The surface this nanobody covers is one face of a helix and the strand beside it, on a putative bacterial response regulator with a CheY-like receiver and an AAA-type ATPase. Every structure here is computed, and every verdict on binding comes from those models, with nothing measured.

The target sequence is MIKLLLVEDDPQVRSMLSETLRQEGYEVVEAANGREAIAAYKASPADLVITDIIMPEQDGVETIHSLRRDFPQAKIIAISGGSANVRGEYLLGTADALGAMKTFKKPVDINLLLKTIADLLGAKT

The starting nanobody, numbered sequentially along its chain, is EVQLVESGGGVVQPGGSLRLSCVASRITFSRDDMAWYRQTPGNQRDWLATILSSGTQFYADSVKGRFTVSRDNAKNTVYLQMNSLRPEDTALYYCRDLDTDYWGQGTLVTVSS

Predicted structure:
Amino acid sequence: MIKLLLVEDDPQVRSMLSETLRQEGYEVVEAANGREAIAAYKASPADLVITDIIMPEQDGVETIHSLRRDFPQAKIIAISGGSANVRGEYLLGTADALGAMKTFKKPVDINLLLKTIADLLGAKT
Amino acid sequence: EVQLVESGGGVVQPGGSLRLSCVASRITFSRDDMAWYRQTPGNQRDWLATILSSGTQFYADSVKGRFTVSRDNAKNTVYLQMNSLRPEDTALYYCRDLDTDYWGQGTLVTVSS
Repeated sequence: MIKLLLVEDDPQVRSMLSETLRQEGYEVVEAANGREAIAAYKASPADLVITDIIMPEQDGVETIHSLRRDFPQAKIIAISGGSANVRGEYLLGTADALGAMKTFKKPVDINLLLKTIADLLGAKT
Repeated sequence: EVQLVESGGGVVQPGGSLRLSCVASRITFSRDDMAWYRQTPGNQRDWLATILSSGTQFYADSVKGRFTVSRDNAKNTVYLQMNSLRPEDTALYYCRDLDTDYWGQGTLVTVSS
């Protein structure tokens, strides 16, 4: 079974996304911040990490950096929360430079996200 | 140096419960993230549960709702409470210190009628 690590600090958004992903047949590990995400990945590496890059205590850019440094094989999708501002665009560019495989702006197009996951993990669309 | 010693394994009937313990020798255990795994012969170790130094817990879907991880930092101990045990839970159970990558020697759990 394909395992996803979902990093999202908003519990309502996290619950909605994780339920959607589980309905598609994925196992989902939920983390509320980068600290939790790094520990969860180390304990049991996920096939794909989906992380919000704007989080209050530790931003997702630091999470991507740490995962890519310690686990070069990590596959990562970055999502910018954010009221369509220059900071969100800057952070997505930084996430891409650090090795995120795909980037999304919020609000996330769920159908596009699901297709992207399938393409990155080699499943039929 | 970190040494981890698991205990509490044994033979139990299906539907039964066991509580495993993992005692660490290092005084700074309270800062470490800890995890439980199990292994059947000829297979890789399967991750079951993680408990962070903060107390936050993660579970594999296969054991969620049946297993509970907890810690007692005063005793340098991590626990795995296993309920509603099934024959497929028969395995050698290990704890791991995620900060040091040390593993215990394992404790055997057998679930059989």

The target's helix presents a charged end, Arg35 and Glu36, followed by a low patch of Ala39, Ala40 and Ala43 with Lys42 alongside. The binder's Asp33, in CDR1, forms a salt bridge with Arg35. In CDR2, Ser53 hydrogen-bonds to the same arginine, while Leu52, Thr56 and Phe58 rest against Glu36. Leu98 of CDR3 and the framework residues Tyr37 and Trp47 gather around the target's Ala43. Each mutant is built on, and compared with, the best design so far, which I call the working design.

Arginine in place of the binder's Ser53 is a probable impairment, and a large one. The serine hydrogen-bonds to the target's Arg35, whereas the mutant has no reliably modelled complex. A long, positive side chain facing another arginine plausibly brings both repulsion and crowding.

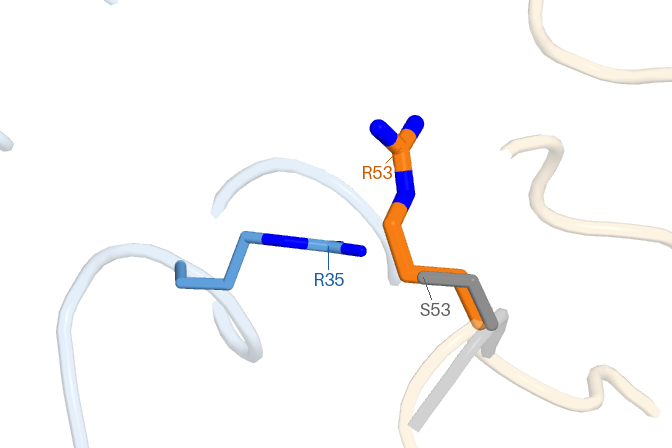
Arginine in place of Ser53, laid onto the earlier pose near Arg35, with the old side chain gray, the new one orange and the target blue. In every panel, a dashed line is a polar contact in that particular model; the text goes by what most predictions agree on, which may be fewer bonds.

The mutant with proline in place of Thr50 and glycine in place of Asp99 is predicted to lower affinity sharply. These CDR2 and CDR3 residues only graze the target's Ala43 and Lys42, respectively, and no dependable pose emerges without them. So little contact is at stake that I suspect the backbone, which proline constrains and glycine loosens, though either change could be responsible.

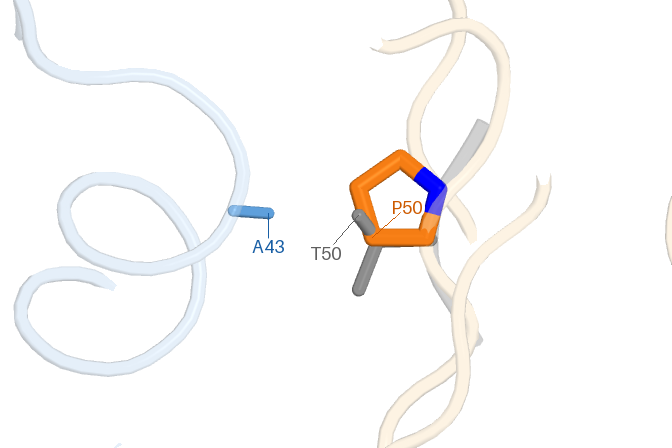
Proline in place of Thr50, laid onto the earlier pose beside the target's Ala43.

Leucine in place of Asp33, with proline in place of Asp101, is likely to be very detrimental to binding. The model no longer settles on a complex. Leucine cannot keep the salt bridge to the target's Arg35, while Asp101 only brushes Lys42. The lost charge pair is the obvious suspect, but a proline could also distort CDR3.

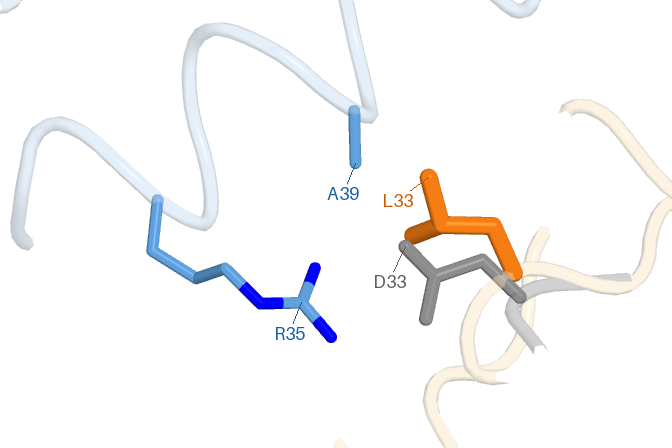
Leucine in place of Asp33, laid onto the earlier pose near the target's Arg35 and Ala39.

With arginine in place of Asp33, predicted binding is severely impaired, and the pose becomes uncertain. Here position 33 changes alone, and a positive charge stands where an acid paired with the target's Arg35. Both replacements for Asp33 fit the idea that this arginine needs a negative partner.

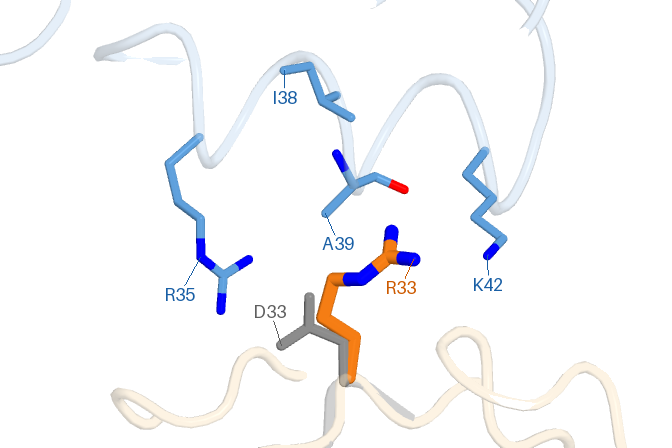
Arginine in place of Asp33, laid onto the earlier pose among the target's Arg35, Ile38, Ala39 and Lys42.

Threonine in place of Ser54 is a probable improvement. Neither side chain at this CDR2 position keeps a steady contact with the target, so the contacts do not explain the gain. The branched residue might help shape the loop. Thr54 enters the working design.

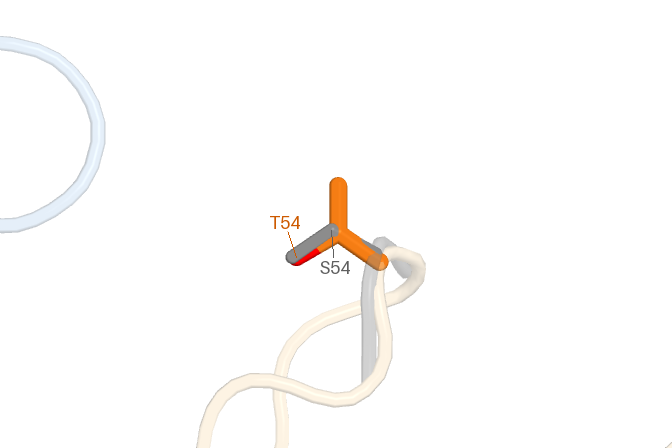
Threonine in place of Ser54, with no target residue close enough to draw.

The mutant with serine in place of Thr56 is predicted to leave affinity about where it is. Threonine lies against the target's Glu36, and serine keeps that contact while adding a hydrogen bond. A hydroxyl suits a carboxylate, but the bond brings no clear benefit here, and Thr56 stays.

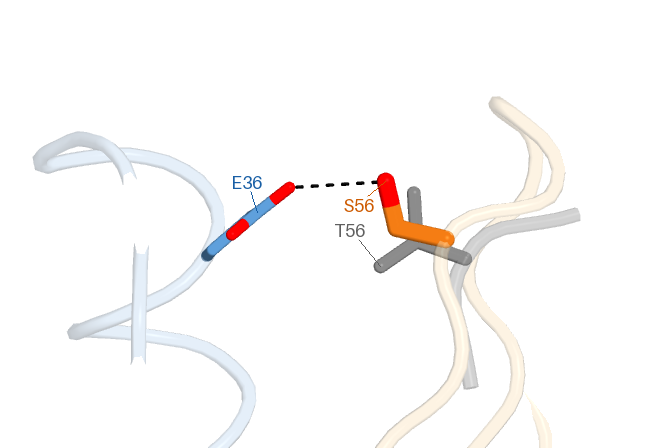
Serine in place of Thr56 beside the target's Glu36.

Tyrosine in place of Thr100 is likely to be strongly detrimental relative to the working design. This CDR3 threonine has no lasting contact with the target, yet the mutant cannot be placed with confidence. No lost interaction accounts for that, although an indirect effect on the loop is possible.

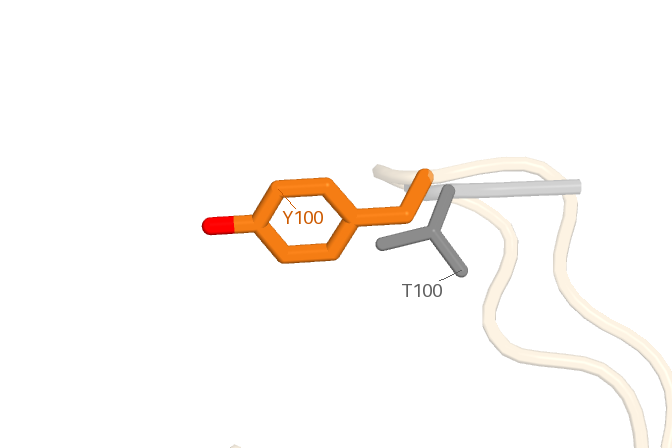
Tyrosine in place of Thr100, with no target residue within drawing range.

With isoleucine in place of Leu52 and phenylalanine in place of Leu98, modelled binding is greatly impaired. Leu52 leans on the target's Glu36, while Leu98 covers Ala43 and makes a backbone hydrogen bond to Lys42. The mutant yields no trustworthy pose. Both changes keep the hydrophobic character, so shape may be the trouble, at either site or both.

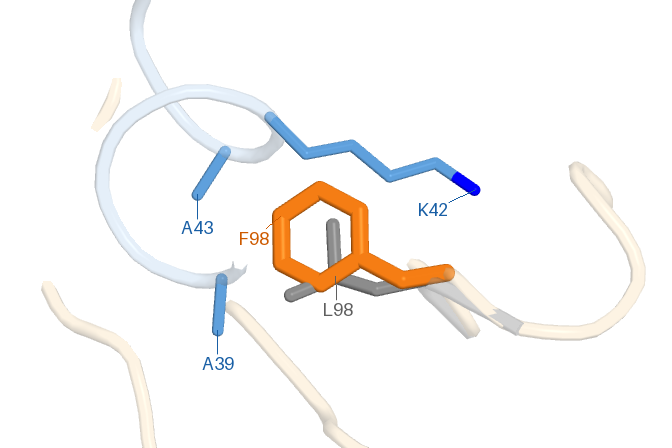
Phenylalanine in place of Leu98, laid onto the earlier pose by the target's Ala39, Lys42 and Ala43.

Threonine in place of Ser53, together with phenylalanine in place of Leu98, is a probable impairment of large size. Again the complex is poorly defined. Threonine keeps a hydroxyl, but its methyl might disturb the hydrogen bond to the target's Arg35. Phe98 is common to this mutant and the previous one, which makes it suspect without isolating it.

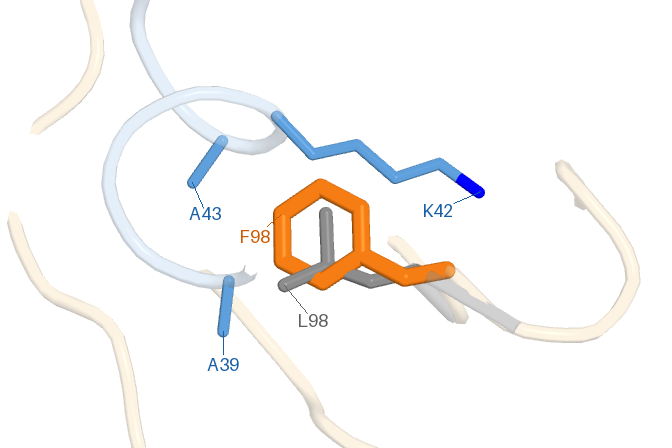
Phenylalanine in place of Leu98, laid onto the earlier pose against the target's Ala39, Lys42 and Ala43.

The mutant with leucine in place of Phe58 and tyrosine in place of Thr100 is predicted to enhance affinity. Where the phenyl ring lay on the target's Glu36, leucine sits against Ala40. The binder's Leu52 now also reaches Arg35 and Ala39, and its Asp61 no longer sits close to the like charge of the target's Glu27.

Tyr100 still has no steady contact, and it was harmful alone. My inference is that the smaller residue at 58 lets CDR2 settle onto the helix, but Leu58 is not tested by itself and the two changes may depend on each other. Both are carried forward.

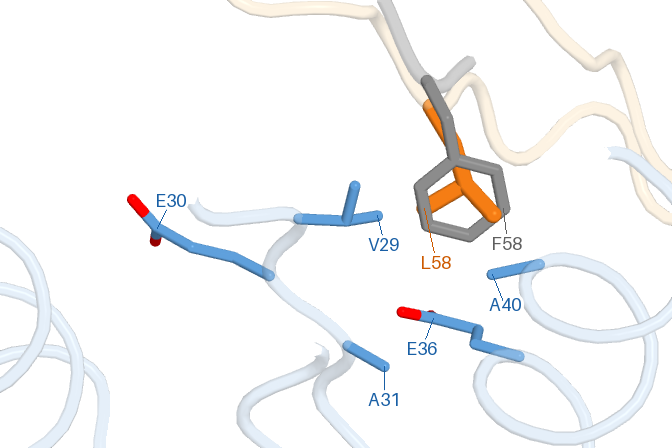
Leucine in place of Phe58 among the target's Val29, Glu30, Ala31, Glu36 and Ala40.

Aspartate in place of Ser53 is likely to be neutral for binding. The hydrogen bond to the target's Arg35 becomes a salt bridge, which looks attractive on paper. However, the binder's Asp33 already pairs with that arginine, and the cost of desolvating a second acid may cancel the reward. Ser53 stays.

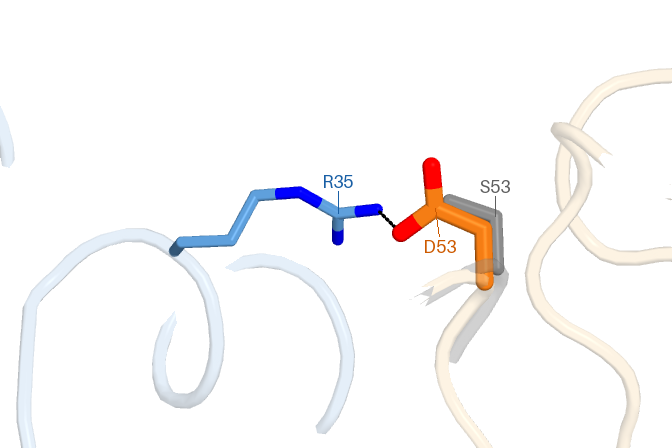
Aspartate in place of Ser53 facing the target's Arg35.

With glycine in place of Leu52 and isoleucine in place of Leu98, expected binding is badly impaired, and no convincing pose remains. Glycine removes a side chain that now spans the target's Arg35, Glu36 and Ala39. Isoleucine branches next to the backbone that bonds to Lys42, and may also fit Ala43 less well. The blame cannot be divided between them.

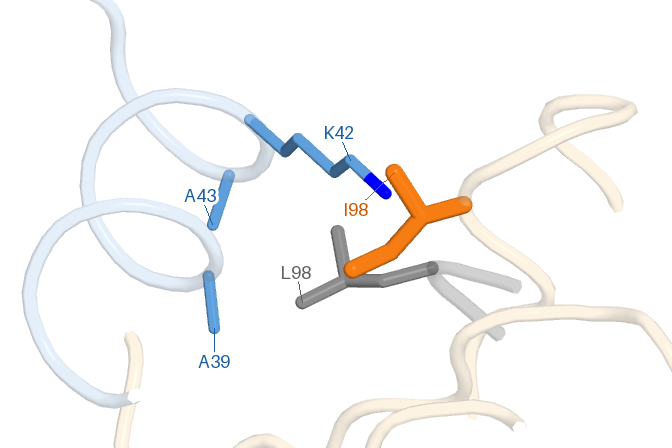
Isoleucine in place of Leu98 near the target's Ala39, Lys42 and Ala43.

Leucine in place of Tyr100 is a probable wash. Neither residue holds a steady contact with the target, and the result suggests that the earlier gain does not require an aromatic ring here. The working design keeps Tyr100.

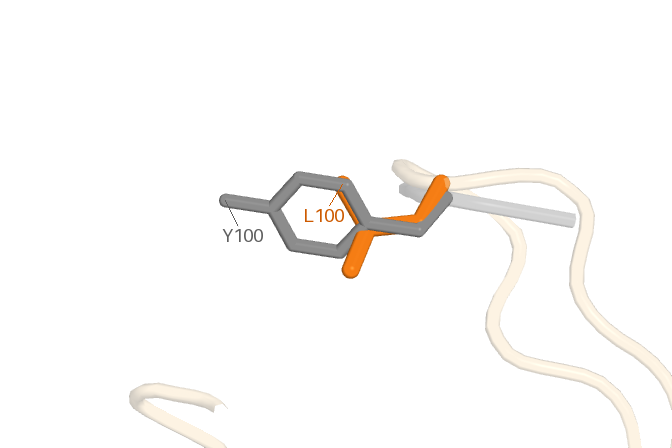
Leucine in place of Tyr100, with no target residue near enough to show.

The mutant with serine in place of Thr56, made on the present working design, is predicted to enhance affinity. As before, serine stays against the target's Glu36 and adds a hydrogen bond to it. This time the binder's Leu58 also gains contact with Glu36. The same change was neutral beside Phe58, so I infer that dropping the methyl pays when the neighbouring leucine can close in. Ser56 is carried forward.

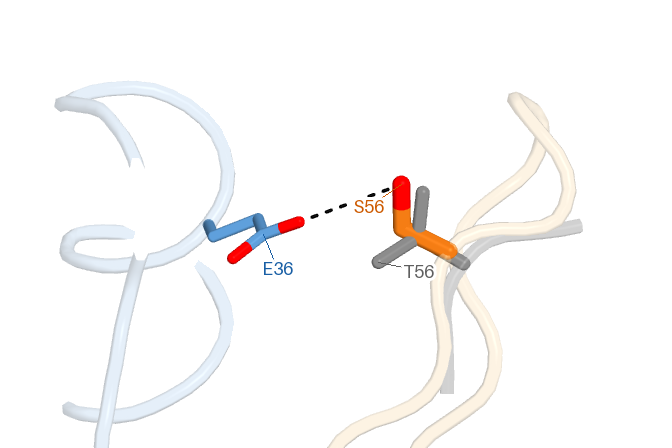
Serine in place of Thr56 next to the target's Glu36.

Tyrosine in place of Leu58 is likely to be highly detrimental to binding. Leucine fits against the target's Glu36 and Ala40, whereas the tyrosine mutant has no secure placement. Phenylalanine was accommodated earlier, so a ring as such is not excluded. The extra hydroxyl, or a ring in the now closer packing, may be too much.

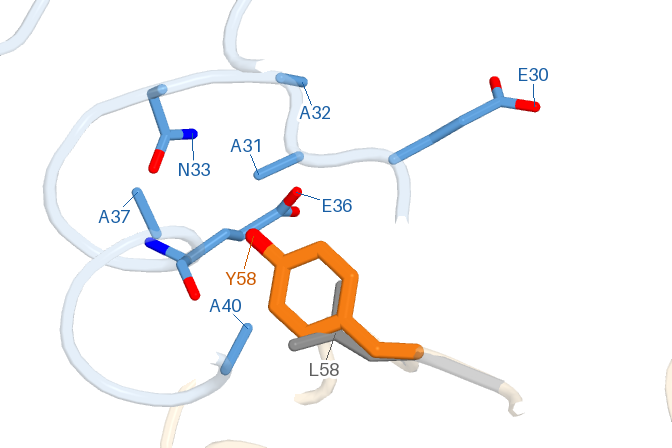
Tyrosine in place of Leu58, laid onto the earlier pose near the target's Glu30, Ala31, Glu36 and Ala40.

With aspartate in place of Ser53, now alongside Ser56, predicted binding is preserved. A salt bridge to the target's Arg35 again replaces the hydrogen bond without a clear gain, so either small polar partner appears to serve. Ser53 is retained.

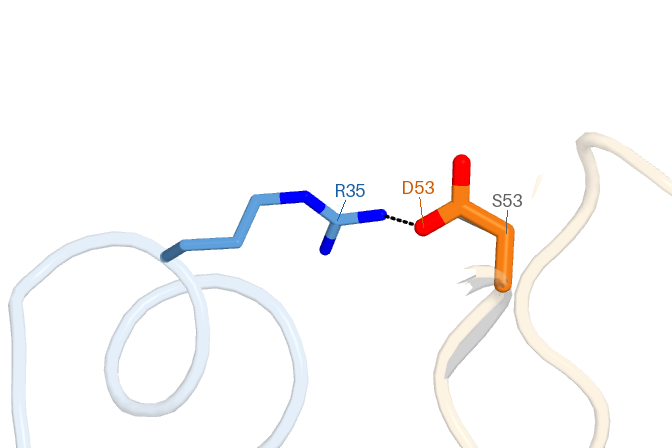
Aspartate in place of Ser53 beside the target's Arg35.

The best design overall carries Thr54, Ser56, Leu58 and Tyr100. It is predicted to bind far better than the starting nanobody, with a confidently modelled interface. In that model the framework also engages the target's charges, with salt bridges from the binder's Asp61 to Arg22 and from its Lys64 to Glu30, although Lys64 remains near the like charge of Arg22.

Its sequence is EVQLVESGGGVVQPGGSLRLSCVASRITFSRDDMAWYRQTPGNQRDWLATILSTGSQLYADSVKGRFTVSRDNAKNTVYLQMNSLRPEDTALYYCRDLDYDYWGQGTLVTVSS

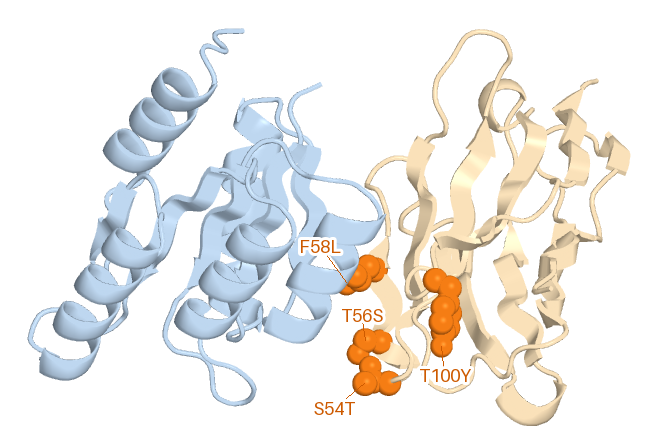
The whole final complex, with the target pale blue, the binder pale orange and the side chains that differ from the start as orange spheres.

The predictions favor a binder that meets the target's Arg35 with an acid at position 33 and a small polar residue, serine or aspartate, at 53. They favor leucines at 52 and 58 along Glu36 and the alanine patch, with a serine at 56 bonding to Glu36 once Leu58 is present. Around Ala43, the best model keeps Tyr37 bonded to the target's backbone and Trp47 and Leu98 packed against it. Thr54 is favored for no visible reason, and position 100 depends on context, accepting tyrosine or leucine in the Leu58 design.

The predictions argue against positive charge facing Arg35 and against tyrosine at 58. They also counsel caution over replacing Leu52 or Leu98, or putting proline or glycine into the binding loops, though those changes are seen only in pairs.